A lysine near the end of the target's last helix marks this site, offering both a positive charge and a long aliphatic stem. Beside it lies a largely hydrophobic surface formed by that helix and a neighbouring strand. The target is a bacterial two-component system response regulator, possibly just one domain of it.

Target sequence: MKILIVEDDISFATSMKKSIQTWGHKVEKSKTGKAALKKIQQEKFDLVLLDIYLPDYKGYELIPQFKAIWPDIGIVTMTHHNYKNLELRVRQQKILFYMIKPFKTEELKVLLDHISQKCF

Starting antibody Fv: VH: QVQLQESGPGLVKPSETLSLTCTVSGGSVGFSFFYWGWIRQPPGKGLEWIGSILASGDTYYNPSLKSRVTISVDTSKNQFSLKMNSMTAADTAVYYCARGFAINRYGSREILGNGFEYWGQGTLVTVSS VL: QSALTQPPSVSGAPGQRVAISCTGSSANIGAGNEVHWYQQLPRTAPKLLIYGNSKRPSGVPDRFSGSQSGTSASLVITGLQPEDEADYFCQSYDDIEDYPVFGTGTKVTVL

Predicted complex (target, then binder):
Amino acid sequence: MKILIVEDDISFATSMKKSIQTWGHKVEKSKTGKAALKKIQQEKFDLVLLDIYLPDYKGYELIPQFKAIWPDIGIVTMTHHNYKNLELRVRQQKILFYMIKPFKTEELKVLLDHISQKCF
Amino acid sequence: QVQLQESGPGLVKPSETLSLTCTVSGGSVGFSFFYWGWIRQPPGKGLEWIGSILASGDTYYNPSLKSRVTISVDTSKNQFSLKMNSMTAADTAVYYCARGFAINRYGSREILGNGFEYWGQGTLVTVSS
Amino acid sequence: QSALTQPPSVSGAPGQRVAISCTGSSANIGAGNEVHWYQQLPRTAPKLLIYGNSKRPSGVPDRFSGSQSGTSASLVITGLQPEDEADYFCQSYDDIEDYPVFGTGTKVTVL
């Protein structure tokens, strides 16, 4: 898969990118929602790993904009906060999964393997 | 490759409590998209869902059994367990543990509406005096 | 308890086609809830055969197929083989009971 990581934590984003590349995917990163929108306008991604809290956007504000450009784009959201109302609001936008941080590297691998086999 | 193995007594006296443990290898009980089930099958009969548990500790029970069933998870031992009180001869069955995968988790339907991908071998529990 | 009705048995000769019905209600299959199928060989645990109405897990031959229409689902086995002799169970979610329900089970006999 071609995957875009949208995450403002540079260390975490770099660690994720390295792991996901080792698993055989093509990976790019963006630190902001604006940078992510620009990349999505320029090239097709199969999946976006999207932090909900970005410096310039709430991640759920970006989901409709991503899908307007690529209707079949897969989205996995990430957040430190486990608020039931937030999860419900985000899931109504037809995302693939809502991940709670912190999560183990192996947990992300199993999720991406499942998505690659069953959704694409 | 994930493997599930049931362990516990094969013989239980009437009115006593059944205690079973499912040990998971080749995968983590603690991953947020897995759910873990107990299903039983009386000899020569069909399958009955007993209940399921998430790594979070959230539990779901068959209403007909709920009053006497407790399911628990121990992520540190990579195990989940079934406790069933007040056993009778009607509870004689093969007991299976199983794993499901729930990518969509809005509520009970989105979790429990998925199939069980992996099953243990089953353990026969006989209730006899 | 079962909320899904299956024929108790079906039979066919090697190479033939058999179909197993799974009859539900507006509360389960008719509500759009997915149907899964399990194969249980003699003295073994159930094995997931079909999920999401019609999808096959890796390693399941394409002679097994599933479908859903209205309040019912069907499992079809084409090119019936001796090793297909087993019990088959369907499963769905019941919106009224709020839990998963299994079918009554069907024994497939290969003649």

All structures here are modelled, and every effect on binding is computed from them rather than measured. H: and L: mark the antibody's heavy and light chains, and target residues have no prefix. Numbering is sequential along each chain.

At the start, H:Phe33 in CDR-H1 and H:Ile103 in CDR-H3 cover the surface around Phe97 and Leu111. The lysine, Lys118, pairs with H:Glu117 and rests against L:Tyr51.

The first mutant changes H:Ser32 to Gly and H:Gly115 to Asp. The serine hydrogen-bonds to Glu107, while H:Gly115 has no stable contact. This mutant is predicted to bind better and becomes the running best. H:Gly32 gives up the hydrogen bonds, but H:Asp115 forms a salt bridge with Lys118, which plausibly outweighs them. In addition, H:Asn104 pairs backbone to backbone with Leu96, and H:Arg105 leaves the like-charged Arg91 for Cys119.

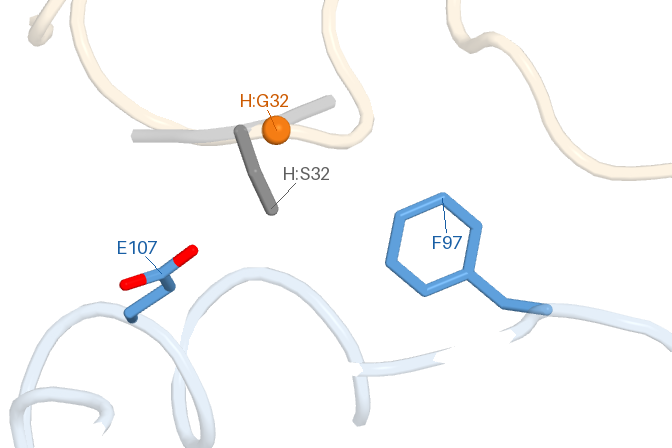
H:Ser32 to Gly near Phe97 and Glu107, with the old side chain gray, the new residue orange and target residues blue. Dashes in these pictures mark polar contacts in a single prediction; a bond that most other predictions lack is treated as absent in the text.

Next come H:Phe101 to Ile, H:Arg105 to Asp and H:Asp115 to Gly. The old residues touch His114, Cys119 and Lys118, respectively. The combination is predicted to impair binding and is dropped. H:Ile101 still meets His114, but H:Asp105 only grazes the target, and Lys118 loses its bridges to both H:Asp115 and H:Glu117. That lost charge pairing is a likely cause.

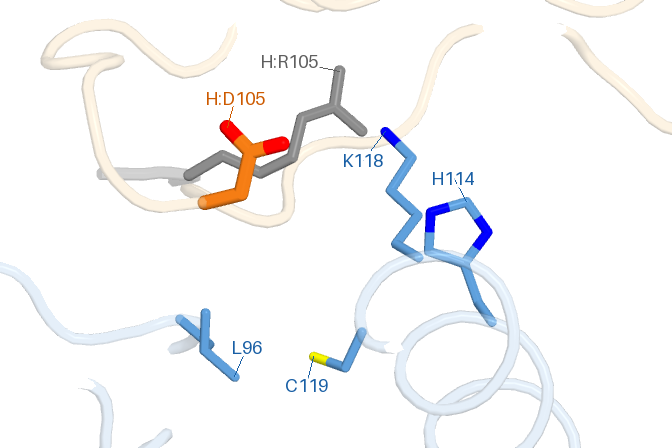
H:Arg105 to Asp, with Leu96, His114, Lys118 and Cys119.

H:Phe31 to His is paired with H:Asp58 to Ser. The phenylalanine lies against Glu106, Glu107 and Val110, and the CDR-H2 aspartate bridges to Lys84. The result is a large predicted loss, so the running best stands. No reliable pose emerges. A more polar ring and a missing charge could each contribute.

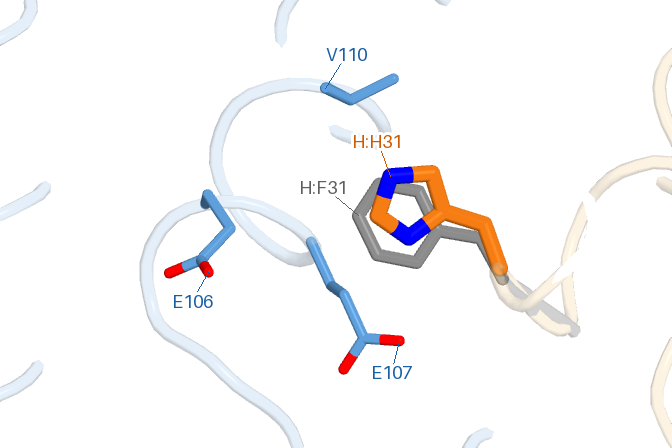
H:Phe31 to His, with Glu106, Glu107 and Val110.

Another mutant combines H:Phe33 to Tyr, H:Asn104 to Arg and L:Tyr51 to Arg. H:Phe33 nestles among Phe97, Glu107, Val110 and Leu111, H:Asn104 bonds to the Leu96 backbone, and the framework residue L:Tyr51 flanks Lys118. These mutations are expected to reduce affinity sharply and are discarded. The complex cannot be placed with confidence, but burying a hydroxyl and setting arginine beside lysine are both plausible penalties.

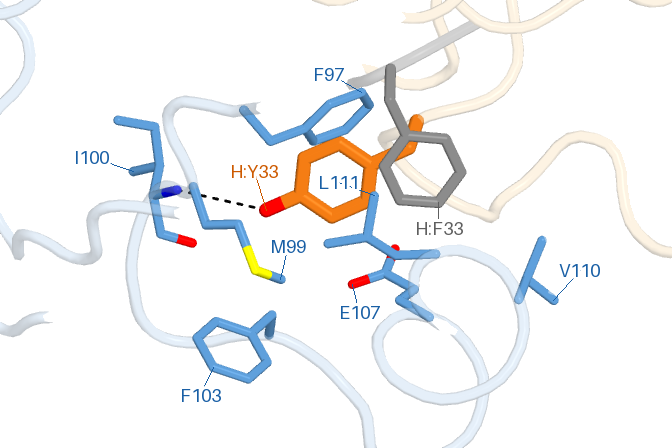
H:Phe33 to Tyr among Phe97, Met99, Glu107, Val110 and Leu111.

Now consider H:Ile103 to Val, H:Tyr106 to Gln and L:Pro57 to Ala. The isoleucine touches Leu96, Leu111 and His114, whereas the others have no lasting contact in the running best. The set is predicted to strengthen binding and is carried forward. H:Val103 keeps Leu96 and His114, and L:Ala57 stays off the target. H:Gln106 hydrogen-bonds to the backbone of Asp72 and Ile73 and touches Phe120, while H:Asn104 gains a bond to the Ile95 backbone. These polar contacts may explain the gain, though no mutation is tested alone.

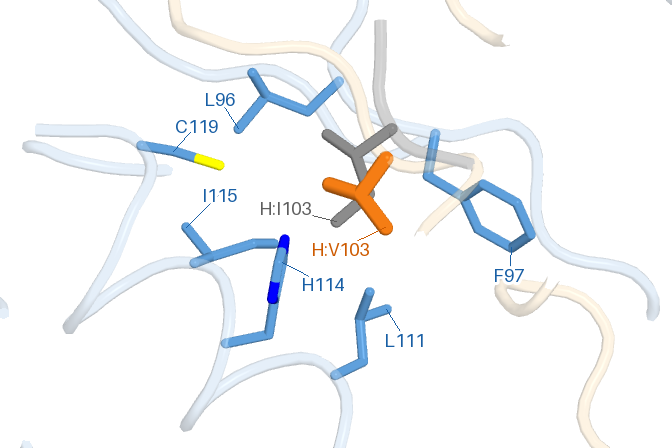
H:Ile103 to Val, with Leu96, Phe97, Leu111, His114 and Ile115.

H:Asp58 to Asn comes with H:Gly107 to Leu. The aspartate pairs with Lys84, and the CDR-H3 glycine brushes Lys94. This mutant is predicted to bind worse and is set aside. Neither new residue holds a contact, and H:Gln106 leaves Phe120. Asparagine has nearly the shape of aspartate without its charge, so the lost salt bridge is a reasonable suspect.

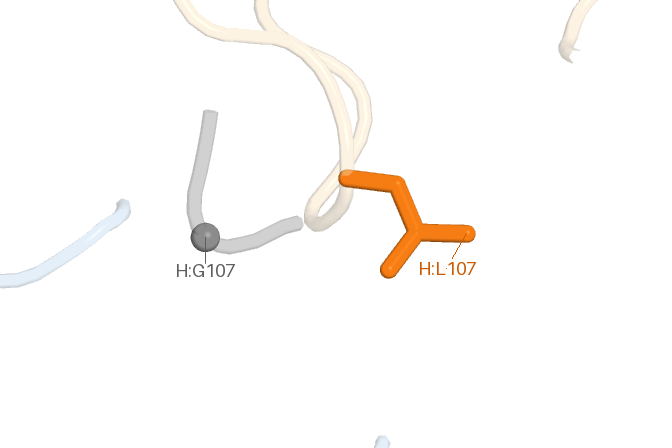
H:Gly107 to Leu, with the old binder laid onto the new pose and no target residue close enough to draw.

The next pair is H:Phe31 to His and L:Lys55 to Tyr. Here H:Phe31 leans on Glu106 and Glu107, and the CDR-L2 lysine hydrogen-bonds to the Phe120 backbone. The pair is predicted to weaken binding greatly and is not kept. H:His31 bonds to Glu107 but loses Glu106, and L:Tyr55 finds no partner. Both mutants carrying H:His31 fare badly, suggesting a preference for the nonpolar ring, although each also removes another contact.

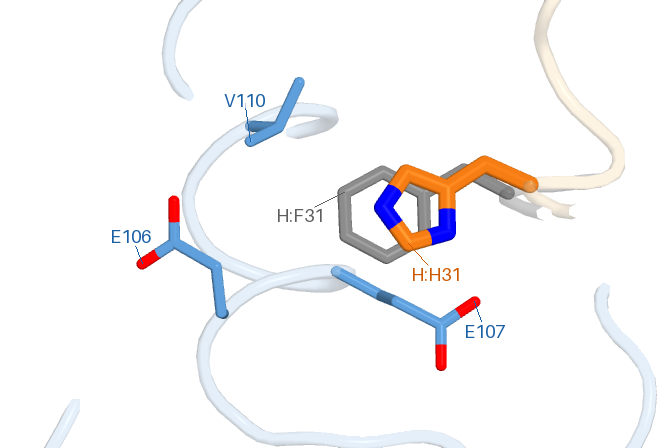
H:Phe31 to His beside Glu106, Glu107 and Val110.

H:Ala102 to Phe accompanies L:Tyr51 to Leu. The alanine skims Arg91, Leu96 and Phe97, and the tyrosine lies along Lys118. A large predicted loss follows, leaving the running best unchanged. The pose shifts: L:Leu51 still meets Lys118, but H:Phe102 makes no stable contact and H:Val103 lets go of Leu96 and His114. Perhaps the ring cannot fit where alanine sits and displaces CDR-H3.

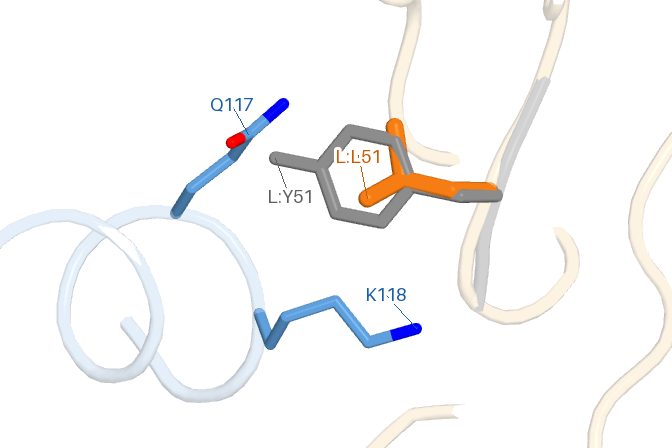
L:Tyr51 to Leu near Gln117 and Lys118, with the old binder laid onto the new pose.

Within CDR-H3, take H:Phe101 to Leu, H:Ser108 to Leu and H:Asp115 to Glu. The phenylalanine covers Val110 and His114, the serine is free of the target, and the aspartate bridges to Lys118. The mutations are expected to reduce affinity and are dropped. H:Glu115 preserves the bridge, and H:Leu108 engages nothing. H:Leu101 trades Val110 for Lys118, and H:Val103 loses His114, so poorer packing on the helix may be responsible despite new contacts elsewhere.

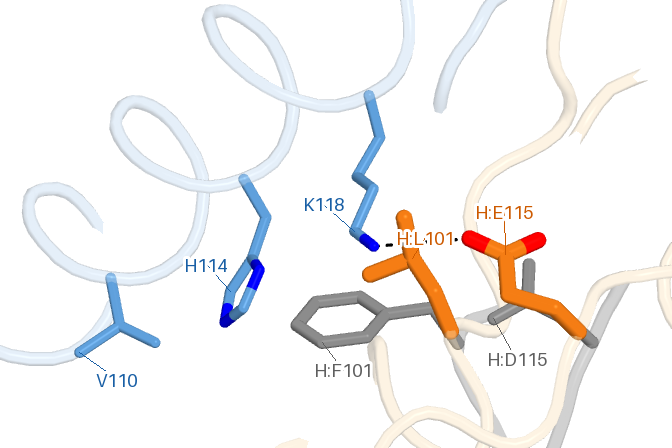
H:Phe101 to Leu and H:Asp115 to Glu, with Val110, His114 and Lys118.

H:Gln106 to Tyr and H:Asp115 to Gly restore starting residues. The glutamine contacts Asp72, Ile73 and Phe120, and the aspartate pairs with Lys118. This mutant is predicted to bind far worse and is discarded. Neither restored residue holds the target, the pose moves, and H:Val103 leaves Leu96. The result supports the value of the replaced polar residues without separating their contributions.

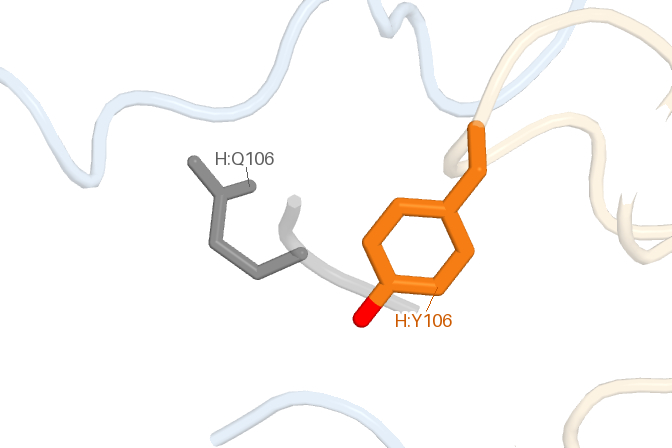
H:Gln106 to Tyr, with the old binder laid onto the new pose and no target residue within drawing range.

H:Phe33 to Pro is tried with L:Tyr51 to Trp. The old rings sit on the Phe97 patch and on Lys118, respectively. The pair is predicted to impair binding severely, and the running best stays. There is no trustworthy pose to inspect. Proline removes the aromatic ring and constrains the backbone, a likely cost, though tryptophan's bulk may also matter.

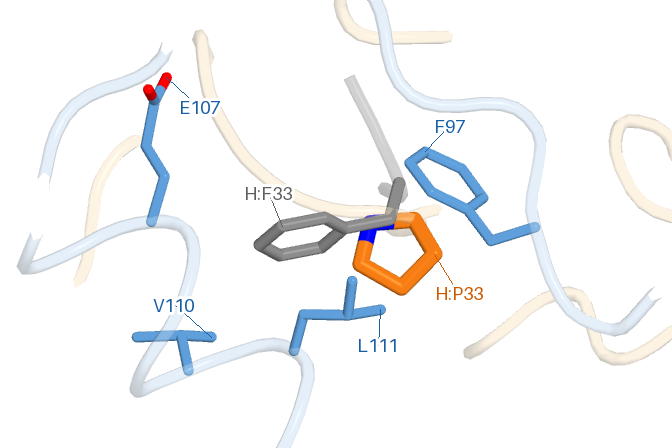
H:Phe33 to Pro, with Phe97, Glu107, Val110 and Leu111.

In CDR-H1, H:Gly32 to Tyr joins H:Phe33 to Tyr. The glycine lightly contacts Phe97 and Glu107, while the phenylalanine presses on those residues, Val110 and Leu111. The predicted loss is large, and neither mutation is kept. The pose is uncertain, so crowding and a poorly accommodated hydroxyl remain conjectures.

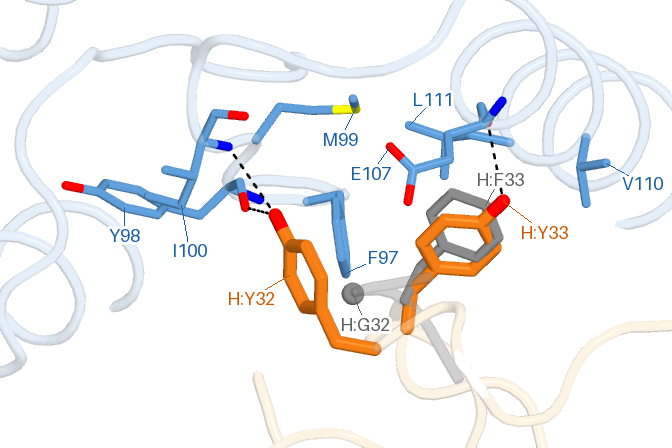
H:Gly32 to Tyr and H:Phe33 to Tyr near Phe97, Ile100, Glu107, Val110 and Leu111.

H:Gly32 to Phe is combined with H:Ser108 to Asp. The glycine just reaches Phe97 and Glu107, and the serine has no regular partner. These changes are predicted to weaken binding greatly and are dropped. No dependable pose results. Since H:Ser108 is off the target, ring bulk in CDR-H1 seems the likelier cause, but the added charge cannot be excluded.

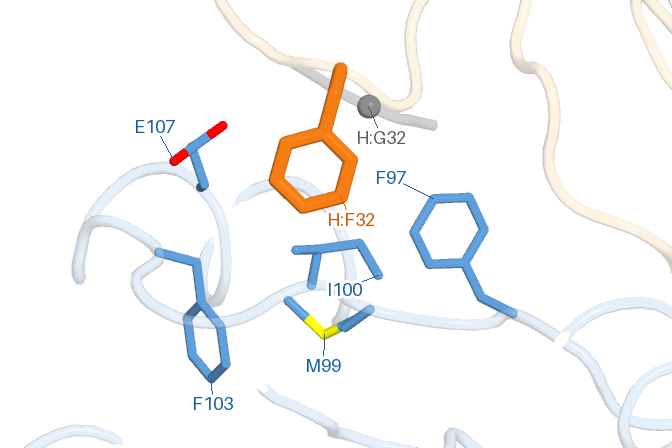
H:Gly32 to Phe, with Phe97, Met99, Ile100, Phe103 and Glu107.

H:Gly32 to Gln is combined with L:Asp95 to Ser. The glycine again skims Phe97 and Glu107, and the CDR-L3 aspartate has no regular partner. The pair is expected to enhance affinity and gives the new running best. H:Gln32 lies against Phe97 and Ile100, hydrogen-bonds to the Ile100 backbone, and bonds through its own backbone to Glu107. L:Ser95 stays clear, while H:Gln106 loses Phe120 and its bond to Asp72. A flexible amide probably fits where rigid rings do not, satisfying the strand's backbone as well.

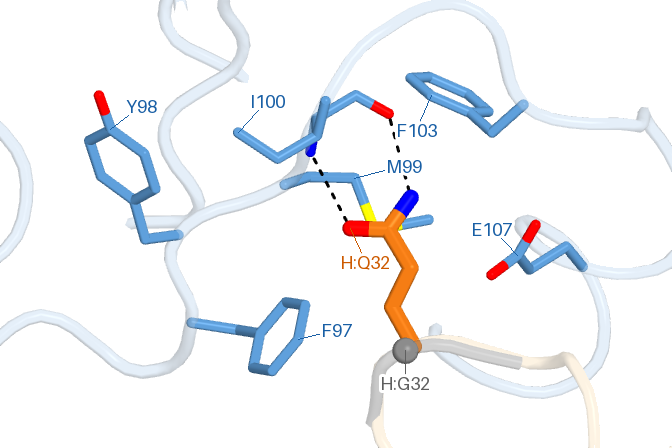
H:Gly32 to Gln, with Phe97, Tyr98, Met99, Ile100 and Glu107.

This mutant is the overall best and is predicted to bind far better than the start. It carries H:Ser32 to Gln, H:Ile103 to Val, H:Tyr106 to Gln, H:Gly115 to Asp, L:Pro57 to Ala and L:Asp95 to Ser.

Final sequence: VH: QVQLQESGPGLVKPSETLSLTCTVSGGSVGFQFFYWGWIRQPPGKGLEWIGSILASGDTYYNPSLKSRVTISVDTSKNQFSLKMNSMTAADTAVYYCARGFAVNRQGSREILGNDFEYWGQGTLVTVSS VL: QSALTQPPSVSGAPGQRVAISCTGSSANIGAGNEVHWYQQLPRTAPKLLIYGNSKRASGVPDRFSGSQSGTSASLVITGLQPEDEADYFCQSYDSIEDYPVFGTGTKVTVL

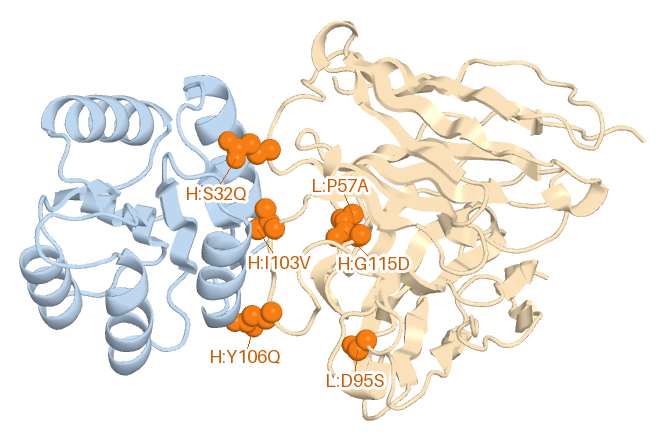
The whole final complex, with the target pale blue, the binder pale orange and side chains that differ from the start as orange spheres.

The predictions favor a hydrophobic centre with charge pairs at its edges. H:Phe31, H:Phe33 and H:Phe101 cover the helix around Val110, with H:Phe33 also reaching Phe97, and the aliphatic H:Val103 meets Leu96 and His114. Lys118 is best served by the acids H:Asp115 and H:Glu117, with L:Tyr51 alongside, and Lys84 by H:Asp58. H:Gln32, H:Asn104 and L:Lys55 supply hydrogen bonds to the target's backbone. H:Gln106 is also favored, though its contacts are less persistent.

Because the mutations come in groups, the cautions are inferences. The predictions argue against aromatic rings in place of H:Gln32 or H:Ala102, more polar rings in place of H:Phe31 or H:Phe33, proline for H:Phe33, aliphatic substitutes for H:Phe101, and removal of the acids facing Lys84 and Lys118.